We start with a nanobody sitting against a bacterial ParE-like toxin domain-containing protein. Its CDR2 lies across the target's strands, CDR1 and CDR3 reach the helices, and the framework lends support alongside. All the structures and binding effects we'll discuss are computed, and none has been measured.

Here is the target: MNSRTTIQFRKLFADLPEQVQEQTRSAYRQFTKDPTHPSLRFKKVHPDLPIYSARISKNYRAVGQLDGDTIIWFWVGSHAEYDKLLGQL

And our starting nanobody: EVQLVESGGGLVQPGGSLTLSCAASGSISEDSLMAWYRQAPGKKRELVAGILPEGWTMYMDSVKGRFTISRDNAKNSVYLQMNSLRAEDTAVYYCAALDMDNTDRLYWGQGTLVTVSS

Predicted complex (target, then binder):
């Protein structure tokens, strides 16, 4: 499975605390090697659209769109903001 | 302030086509997720199609292959080409913009009615 990030993802990433940025990089490397690794909790989170989430840490999540064999990460942020995002989609 | 104005709705026979347009006024971030939602009478509003700023598209399964979302960032507009329309596509269609920098901000148009009558 291929992985890409959008400009918006990278802007949100740059605003994360430095420790969370490193956790995000670690999760990204783990996803590239094995997207089924239990720590990632990679799963579909929208009933109708191909929207998926992965765990960065206890309090942080990333959200992407699956397009063919490529996941396009378009959002990263706190679990609180993640709940708001999913509630709006 | 952001305002979204939909147009292109109307009455069409099953199997017909319509193009919906959404013109945005005000300052929409080029980083916004643009989307079309629909709501049929007595049903929940549902996300039909979305388009990311860089042009990546997503569709609900029931419209995939029949509907095409597109955006023109220079005109601050988003479109929904609807082909092979069915009675179950009858709904009010809403254009929406989600500001990805502030997930509390989801902007809506007033809607345009699409009626597919057999």
């Amino acid at each position: 499975m291929n992985s890409r990030t959008t400009i918006q993802f990278r802007k949100l990433f740059a605003d994360l605390p430095e420790q969370v940025q490193e956790q995000t990089r670690s999760a990204y490397r783990q996803f590239t090697k094995d997207p089924t690794h239990p720590s990632l909790r990679f799963k579909k989170v929208h009933p109708d659209l191909p929207i998926y989430s992965a765990r960065i840490s206890k309090n942080y999540r990333a959200v992407g769109q699956l397009d063919g064999d490529t996941i396009i990460w378009f959002w990263v942020g706190s679990h609180a903001e993640y709940d708001k995002l999913l509630g709006q989609l | 302030e952001v305002q979204l104005v939909e147009s292109g709705g109307g009455l069409v026979q099953p199997g017909g086509s319509l193009t919906l347009s959404c013109a945005a006024s005000g300052s929409i971030s080029e980083d916004s997720l643009m989307a079309w939602y629909r709501q049929a009478p007595g049903k929940k509003r549902e996300l039909v199609a979305g388009i990311l700023p860089e042009g990546w598209t997503m569709y609900m399964d029931s419209v995939k292959g029949r509907f095409t979302i597109s955006r023109d960032n220079a005109k601050n507009s988003v479109y929904l080409q609807m082909n092979s329309l069915r009675a179950e596509d009858t709904a009010v269609y809403y254009c929406a913009a989600l500001d990805m920098d502030n997930t509390d901000r989801l902007y809506w148009g007033q809607g345009t009615l699409v009626t597919v009558s057999s």

Numbering runs sequentially along each chain. Every edit is to the nanobody, and each mutant is built on and compared with the best design so far, the parent.

## Mutant 1

For Trp56Leu/Met58Phe, the model expects binding to fall. In the parent's CDR2, Trp56 rests against the target's Asp67 and Ile72, and Met58 against its Leu49, Pro50, Ile51 and Gln65. The mutant can't be placed reliably, so disturbed packing is only a guess.

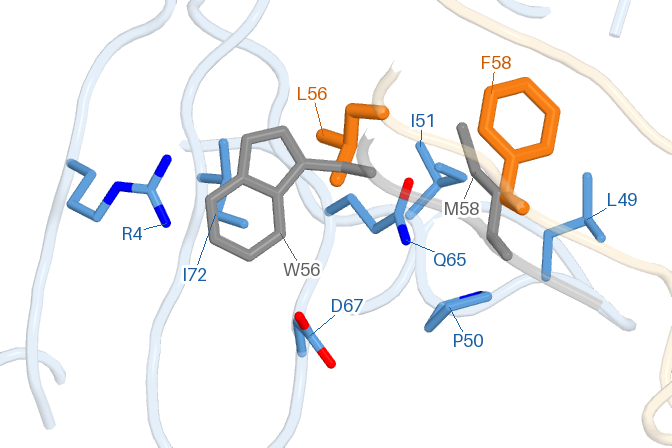
Trp56Leu/Met58Phe near target Leu49, Gln65 and Ile72, with old side chains gray, new ones orange and target residues blue. Throughout, dashed lines are the polar contacts of just the one model drawn; the text counts only contacts that most of the models share.

## Mutant 2

Judged against the parent, Asp31Tyr/Leu52Asn is predicted to diminish binding. We give up CDR1's salt bridge to target Lys11 and put a polar group where CDR2's leucine meets target Phe74. Either could hurt, but there's no trustworthy pose to inspect.

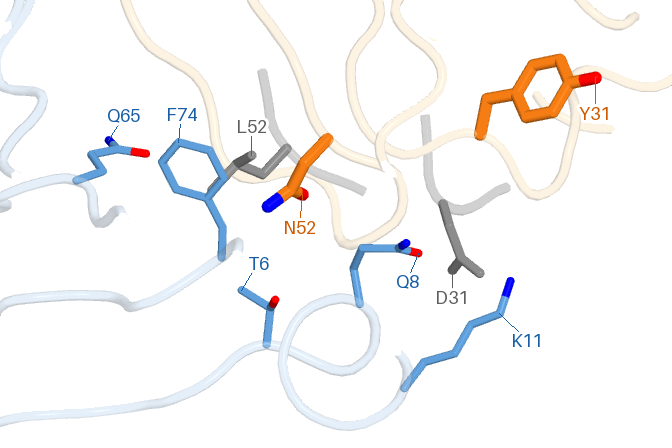
Asp31Tyr/Leu52Asn with target Gln8, Lys11 and Phe74.

## Mutant 3

The Glu54Ile/Leu106Ile mutant is predicted to bind far less strongly. In the parent, CDR2's Glu54 lies against target Thr6 and Ile7 and hydrogen-bonds to the latter's backbone, while CDR3's Leu106 touches target Gln88. An isoleucine side chain can't make that bond, though the new arrangement is uncertain.

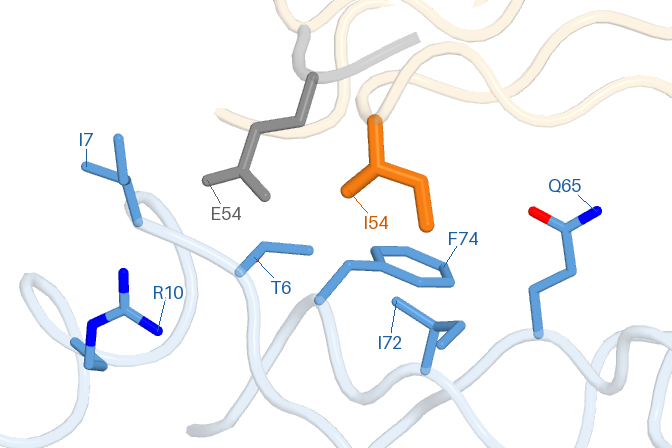
Glu54Ile beside target Thr6 and Ile7.

## Mutant 4

The computed outcome of Asp101Leu is a much more stable complex. This CDR3 aspartate hydrogen-bonds to target Gln8, whereas leucine settles along the target helix against Gln8, Lys11 and Leu12. Target Gln8 also gains a hydrogen bond from our Asp31 and contact with our Pro53.

Why would leucine suit such polar neighbours? Glutamine and lysine have hydrocarbon stems, which together with the target's leucine likely offer a greasy patch. This mutant becomes the parent.

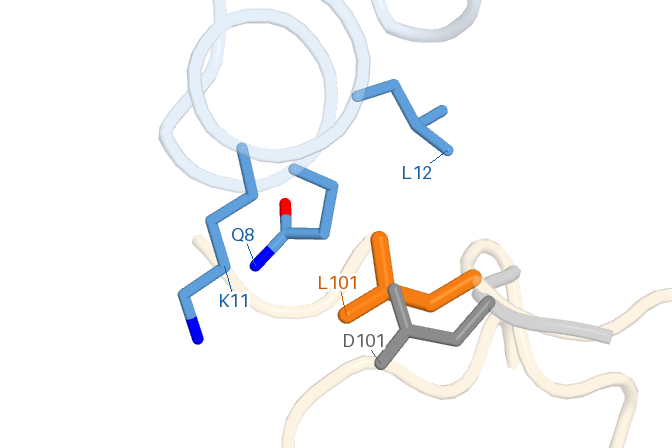
Asp101Leu with target Gln8, Lys11 and Leu12.

## Mutant 5

Put simply, Trp56Ala/Asp104Tyr is predicted to make the nanobody stick far less tightly. In CDR3, Tyr104 trades a salt bridge to target Lys84 for packing against target Trp75, Glu81, Lys84 and Leu85. Ala56, meanwhile, hardly reaches the strands. That loss may dominate, but we can't judge the tyrosine separately.

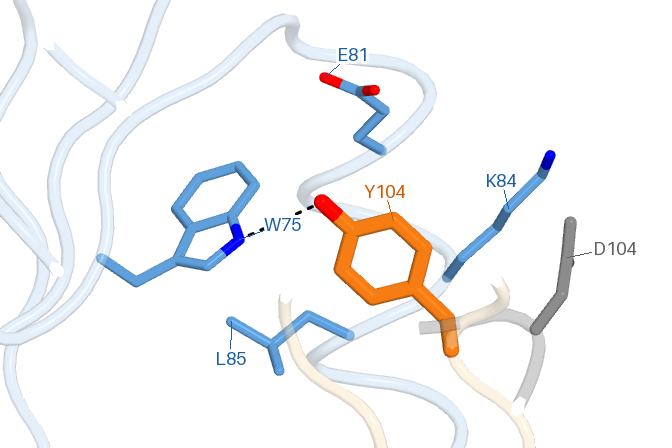
Asp104Tyr among target Trp75, Glu81, Lys84 and Leu85.

## Mutant 6

For Leu98Ile/Asp104Ser, we'd expect binding on par with the parent's. CDR3's position 98 only grazes the target either way. Ser104 loses the salt bridge to target Lys84, suggesting that this pairing adds little, as is common for charges exposed to water. We keep the parent.

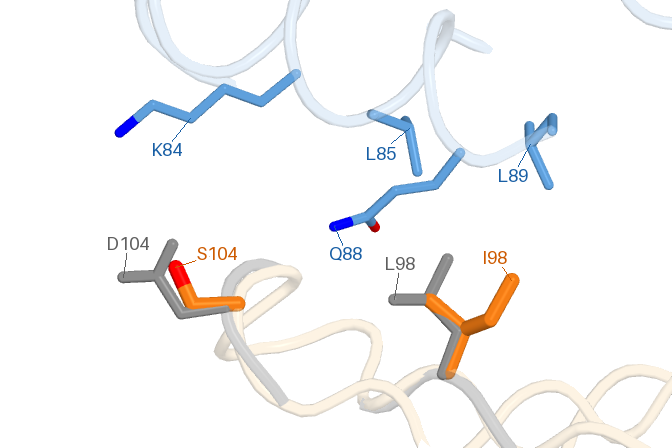
Leu98Ile/Asp104Ser near target Lys84, Gln88 and Leu89.

## Mutant 7

With Trp56Arg/Thr103Gln, the model expects binding to fall sharply. Arg56 forms a salt bridge with target Asp67 but also approaches the positive target Arg4. In CDR3, Gln103 hydrogen-bonds to the target helix's backbone, without threonine's backbone bond to target Gln88. Our Glu54 also lets go of target Ile7. Repulsion and lost contacts may outweigh the new bonds.

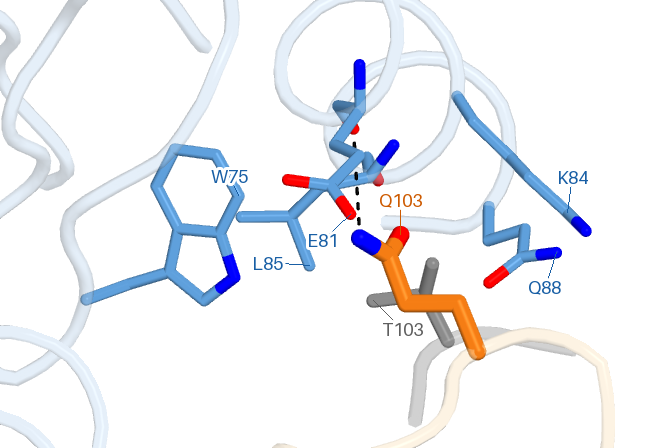
Thr103Gln with target Glu81, Lys84, Leu85 and Gln88.

## Mutant 8

Compared with the parent, Trp56Leu alone gives weaker predicted binding. Leucine keeps contact with target Ile72 but no longer covers target Asp67. Being hydrophobic apparently isn't enough here: the strands seem to prefer tryptophan's broad, flat ring.

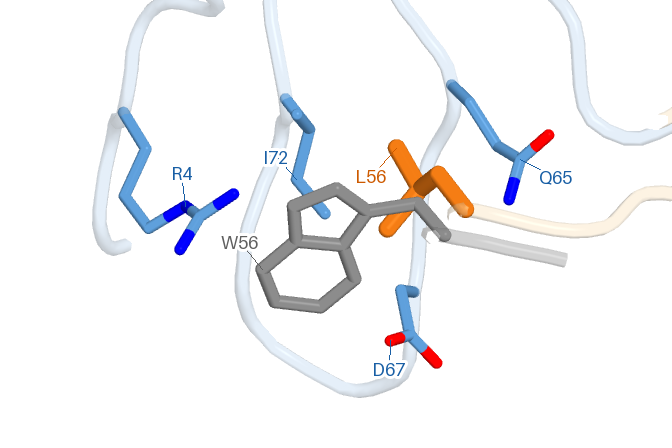
Trp56Leu beside target Asp67 and Ile72.

## Mutant 9

The Asp31Ile/Tyr59Phe mutant is expected to bind much less strongly. Asp31's hydrogen bond to target Gln8 and salt bridge to target Lys11 disappear, and isoleucine finds no lasting partner. CDR2's position 59 skims the target's loop with either ring, so suspicion falls on position 31.

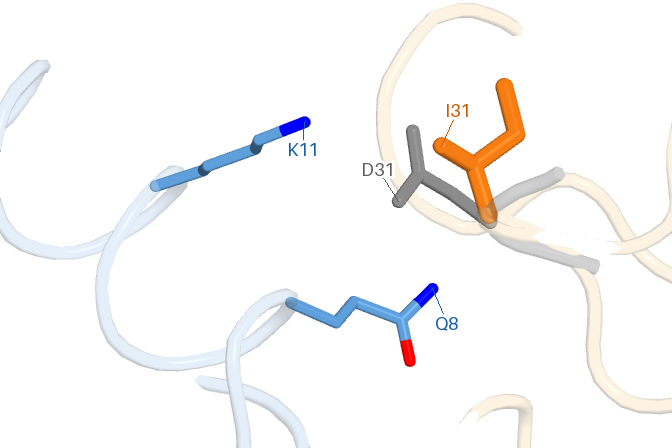
Asp31Ile near target Gln8 and Lys11.

## Mutant 10

Leu101Gly, by the calculation, greatly destabilizes the complex. Without a side chain, this position leaves target Gln8 and Lys11 and scarcely meets target Leu12. That supports the idea that covering this helix matters, and glycine may also loosen CDR3.

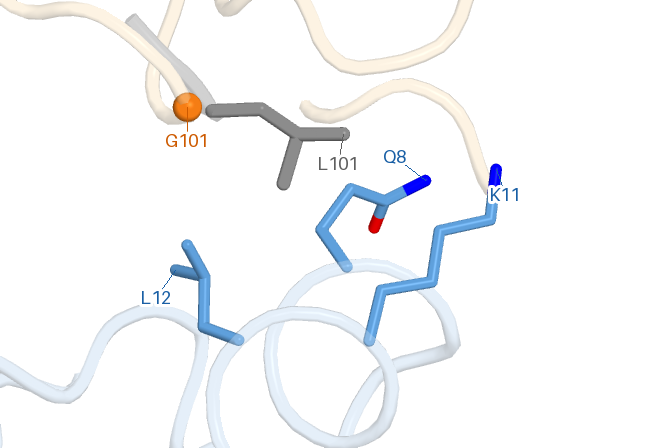
Leu101Gly with target Gln8, Lys11 and Leu12.

## Mutant 11

In short, Thr57Ser is expected to leave the nanobody sticking about as before. This CDR2 residue hydrogen-bonds to target Gln65 through its backbone, and serine does the same. Threonine's extra methyl seems dispensable, and the parent stays.

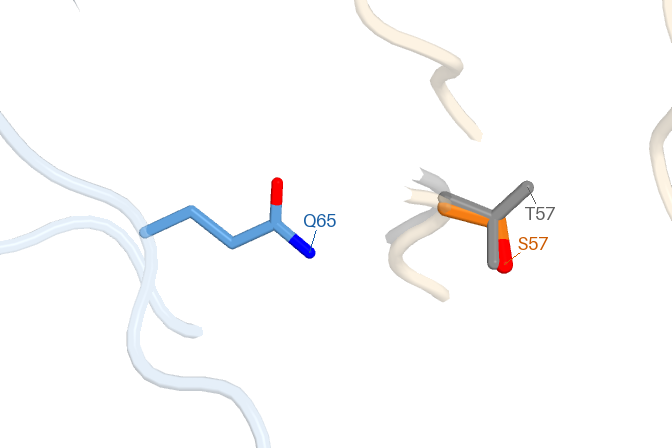
Thr57Ser beside target Gln65.

## Mutant 12

For Trp56Gly, we'd expect binding far weaker than the parent's. The packing against target Asp67 and Ile72 vanishes, leaving a faint touch on target Gln65. Removing the side chain costs more than shrinking it to leucine, which fits a need to cover this surface.

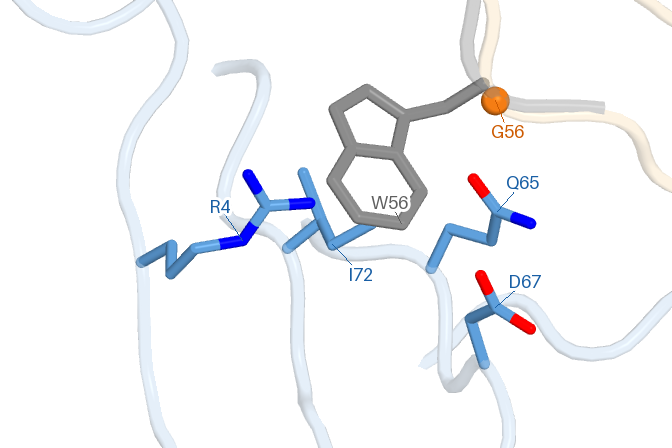
Trp56Gly with target Gln65, Asp67 and Ile72.

## Mutant 13

For Trp56Lys/Thr103Arg, the model expects a steep drop in binding. Lys56 pairs with target Asp67 and still touches target Ile72. Arg103 lies against target Glu81 but loses threonine's hydrogen bond to it and the contact with target Leu85. Again, a new salt bridge doesn't appear to repay what the two edits remove.

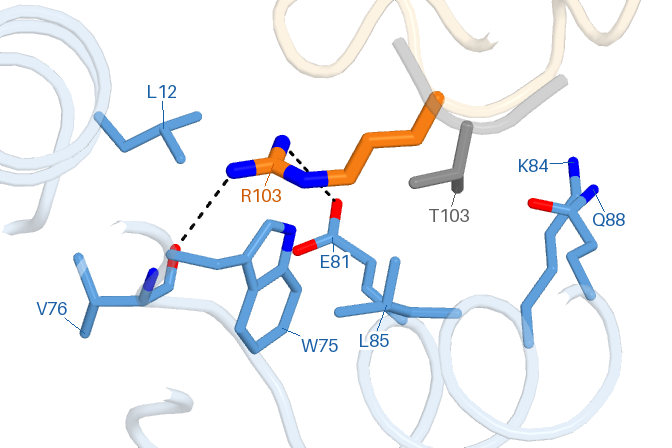
Thr103Arg among target Trp75, Glu81, Lys84 and Leu85.

## Mutant 14

Set against the parent, Leu98Tyr/Leu101Arg greatly diminishes predicted binding. Tyr98 makes fuller contact with target Leu85 and Gln88. Arg101 reaches target Asp15 for a salt bridge but abandons the helical patch that leucine covers, which is plausibly the larger effect.

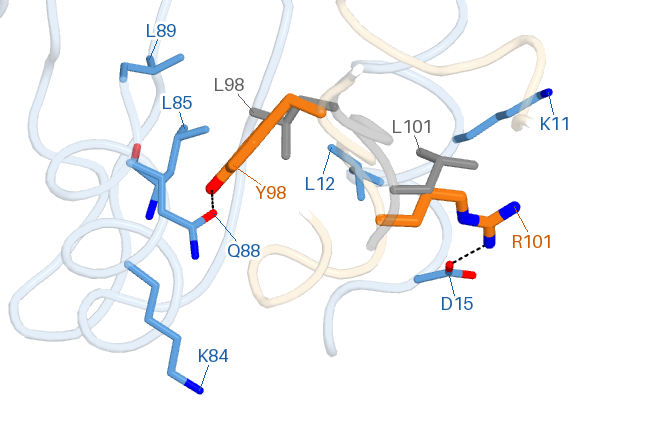
Leu98Tyr/Leu101Arg with target Leu12, Asp15, Leu85 and Gln88.

## Mutant 15

The Gly50Arg/Tyr59Pro mutant is predicted to bind less strongly. Both CDR2 positions begin at the fringe of the interface. Arg50 now presses against target Leu49 and Leu89, but our framework Tyr37 loses its hydrogen bond to target Gln88's backbone. The added bulk may shift the nanobody, or proline may strain its backbone.

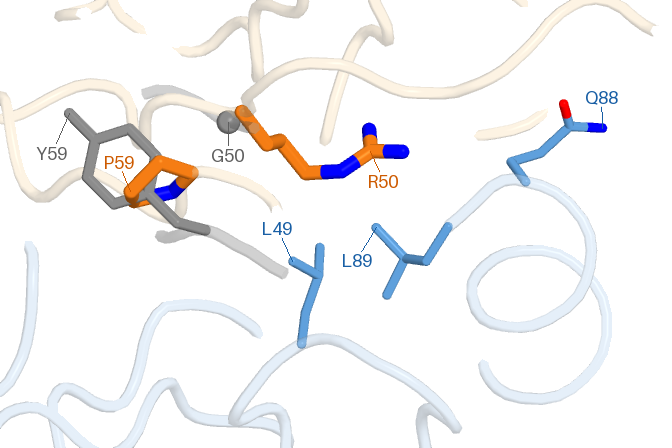
Gly50Arg/Tyr59Pro near target Leu49, Gln88 and Leu89.

## Mutant 16

The modelled outcome of Thr103Leu/Leu106Ala is a more stable complex. Leu103 gives up threonine's hydrogen bond to target Glu81 and nestles among target Trp75, Glu81, Lys84 and Leu85, keeping its backbone bond to target Gln88. Ala106 largely withdraws from that glutamine. The broader packing at 103 is the likely benefit, though neither edit is tested alone. We carry both forward.

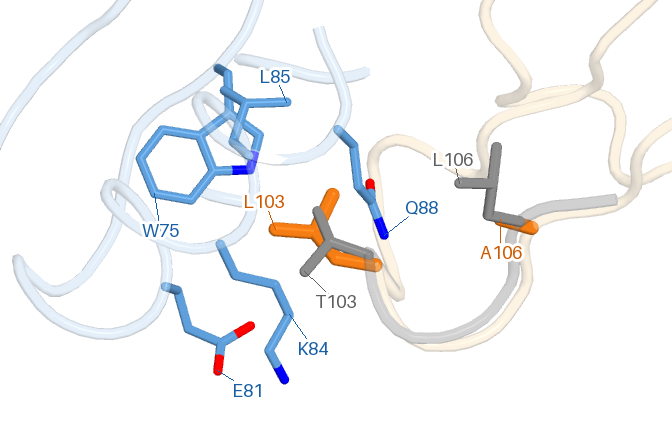
Thr103Leu/Leu106Ala with target Trp75, Leu85 and Gln88.

## Mutant 17

Put simply, Tyr59Phe/Met100Leu is predicted to make the nanobody stick more tightly. In CDR3, Leu100 keeps methionine's contacts with target Gln8 and Phe74, and its backbone gains a hydrogen bond to target Trp75. Phe59 remains peripheral. The less flexible leucine may help seat the loop, but we can't divide the credit. Both edits join the parent.

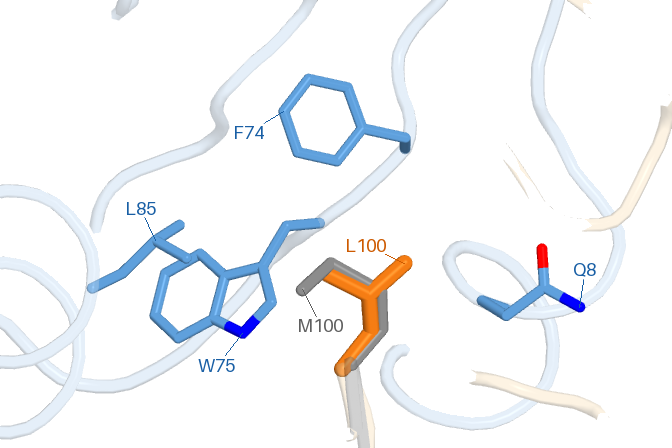
Met100Leu beside target Gln8, Phe74 and Trp75.

## Mutant 18

For Trp56Gly/Phe59Tyr, we'd expect weaker binding than the parent's. Here Trp56 covers target Arg4 as well as Asp67 and Ile72, and glycine gives all that up. Restoring tyrosine leaves position 59's light contacts unchanged, so the missing tryptophan is the likelier cause.

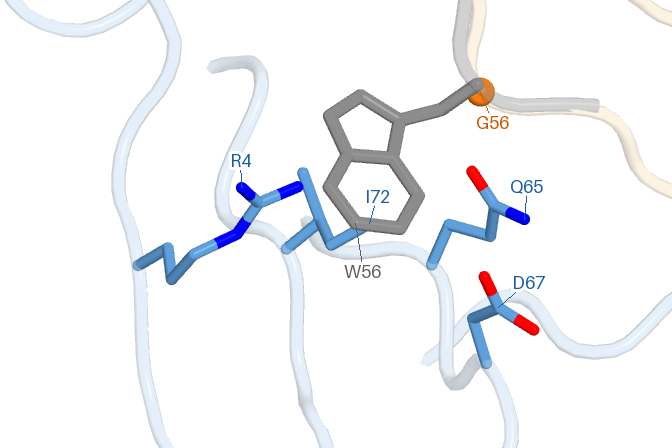
Trp56Gly with target Arg4, Asp67 and Ile72.

## What this target asks for

Our best design carries Tyr59Phe/Met100Leu/Asp101Leu/Thr103Leu/Leu106Ala. Its interface is confidently modelled, and its predicted binding is far better than the starting design's.

Here is its sequence: EVQLVESGGGLVQPGGSLTLSCAASGSISEDSLMAWYRQAPGKKRELVAGILPEGWTMFMDSVKGRFTISRDNAKNSVYLQMNSLRAEDTAVYYCAALDLLNLDRAYWGQGTLVTVSS

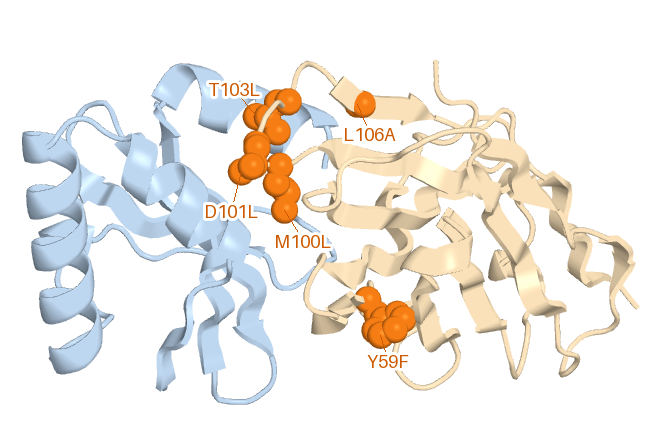
The whole final complex, with the target pale blue, the nanobody pale orange and side chains that differ from the start as orange spheres.

The predictions favor a hydrophobic CDR3. The clearest case is leucine at 101, against the target's Gln8, Lys11 and Leu12. Leucines at 100 and 103, around the target's Phe74, Trp75 and Leu85, have support from paired edits. In CDR2, the predictions favor tryptophan at 56, spread over the target's strands. Less directly, they support keeping Asp31 for target Gln8 and Lys11, and Glu54 for the backbone of target Ile7. The nanobody's positions 57, 98 and 104 appear to tolerate modest changes.

They argue against shrinking the side chain at 56 or 101. Every mutant with a positive charge at either position also fares much worse, though each carries a second edit. On this target, the modelled advantage lies with well-fitted packing, so be wary of trading it for a salt bridge.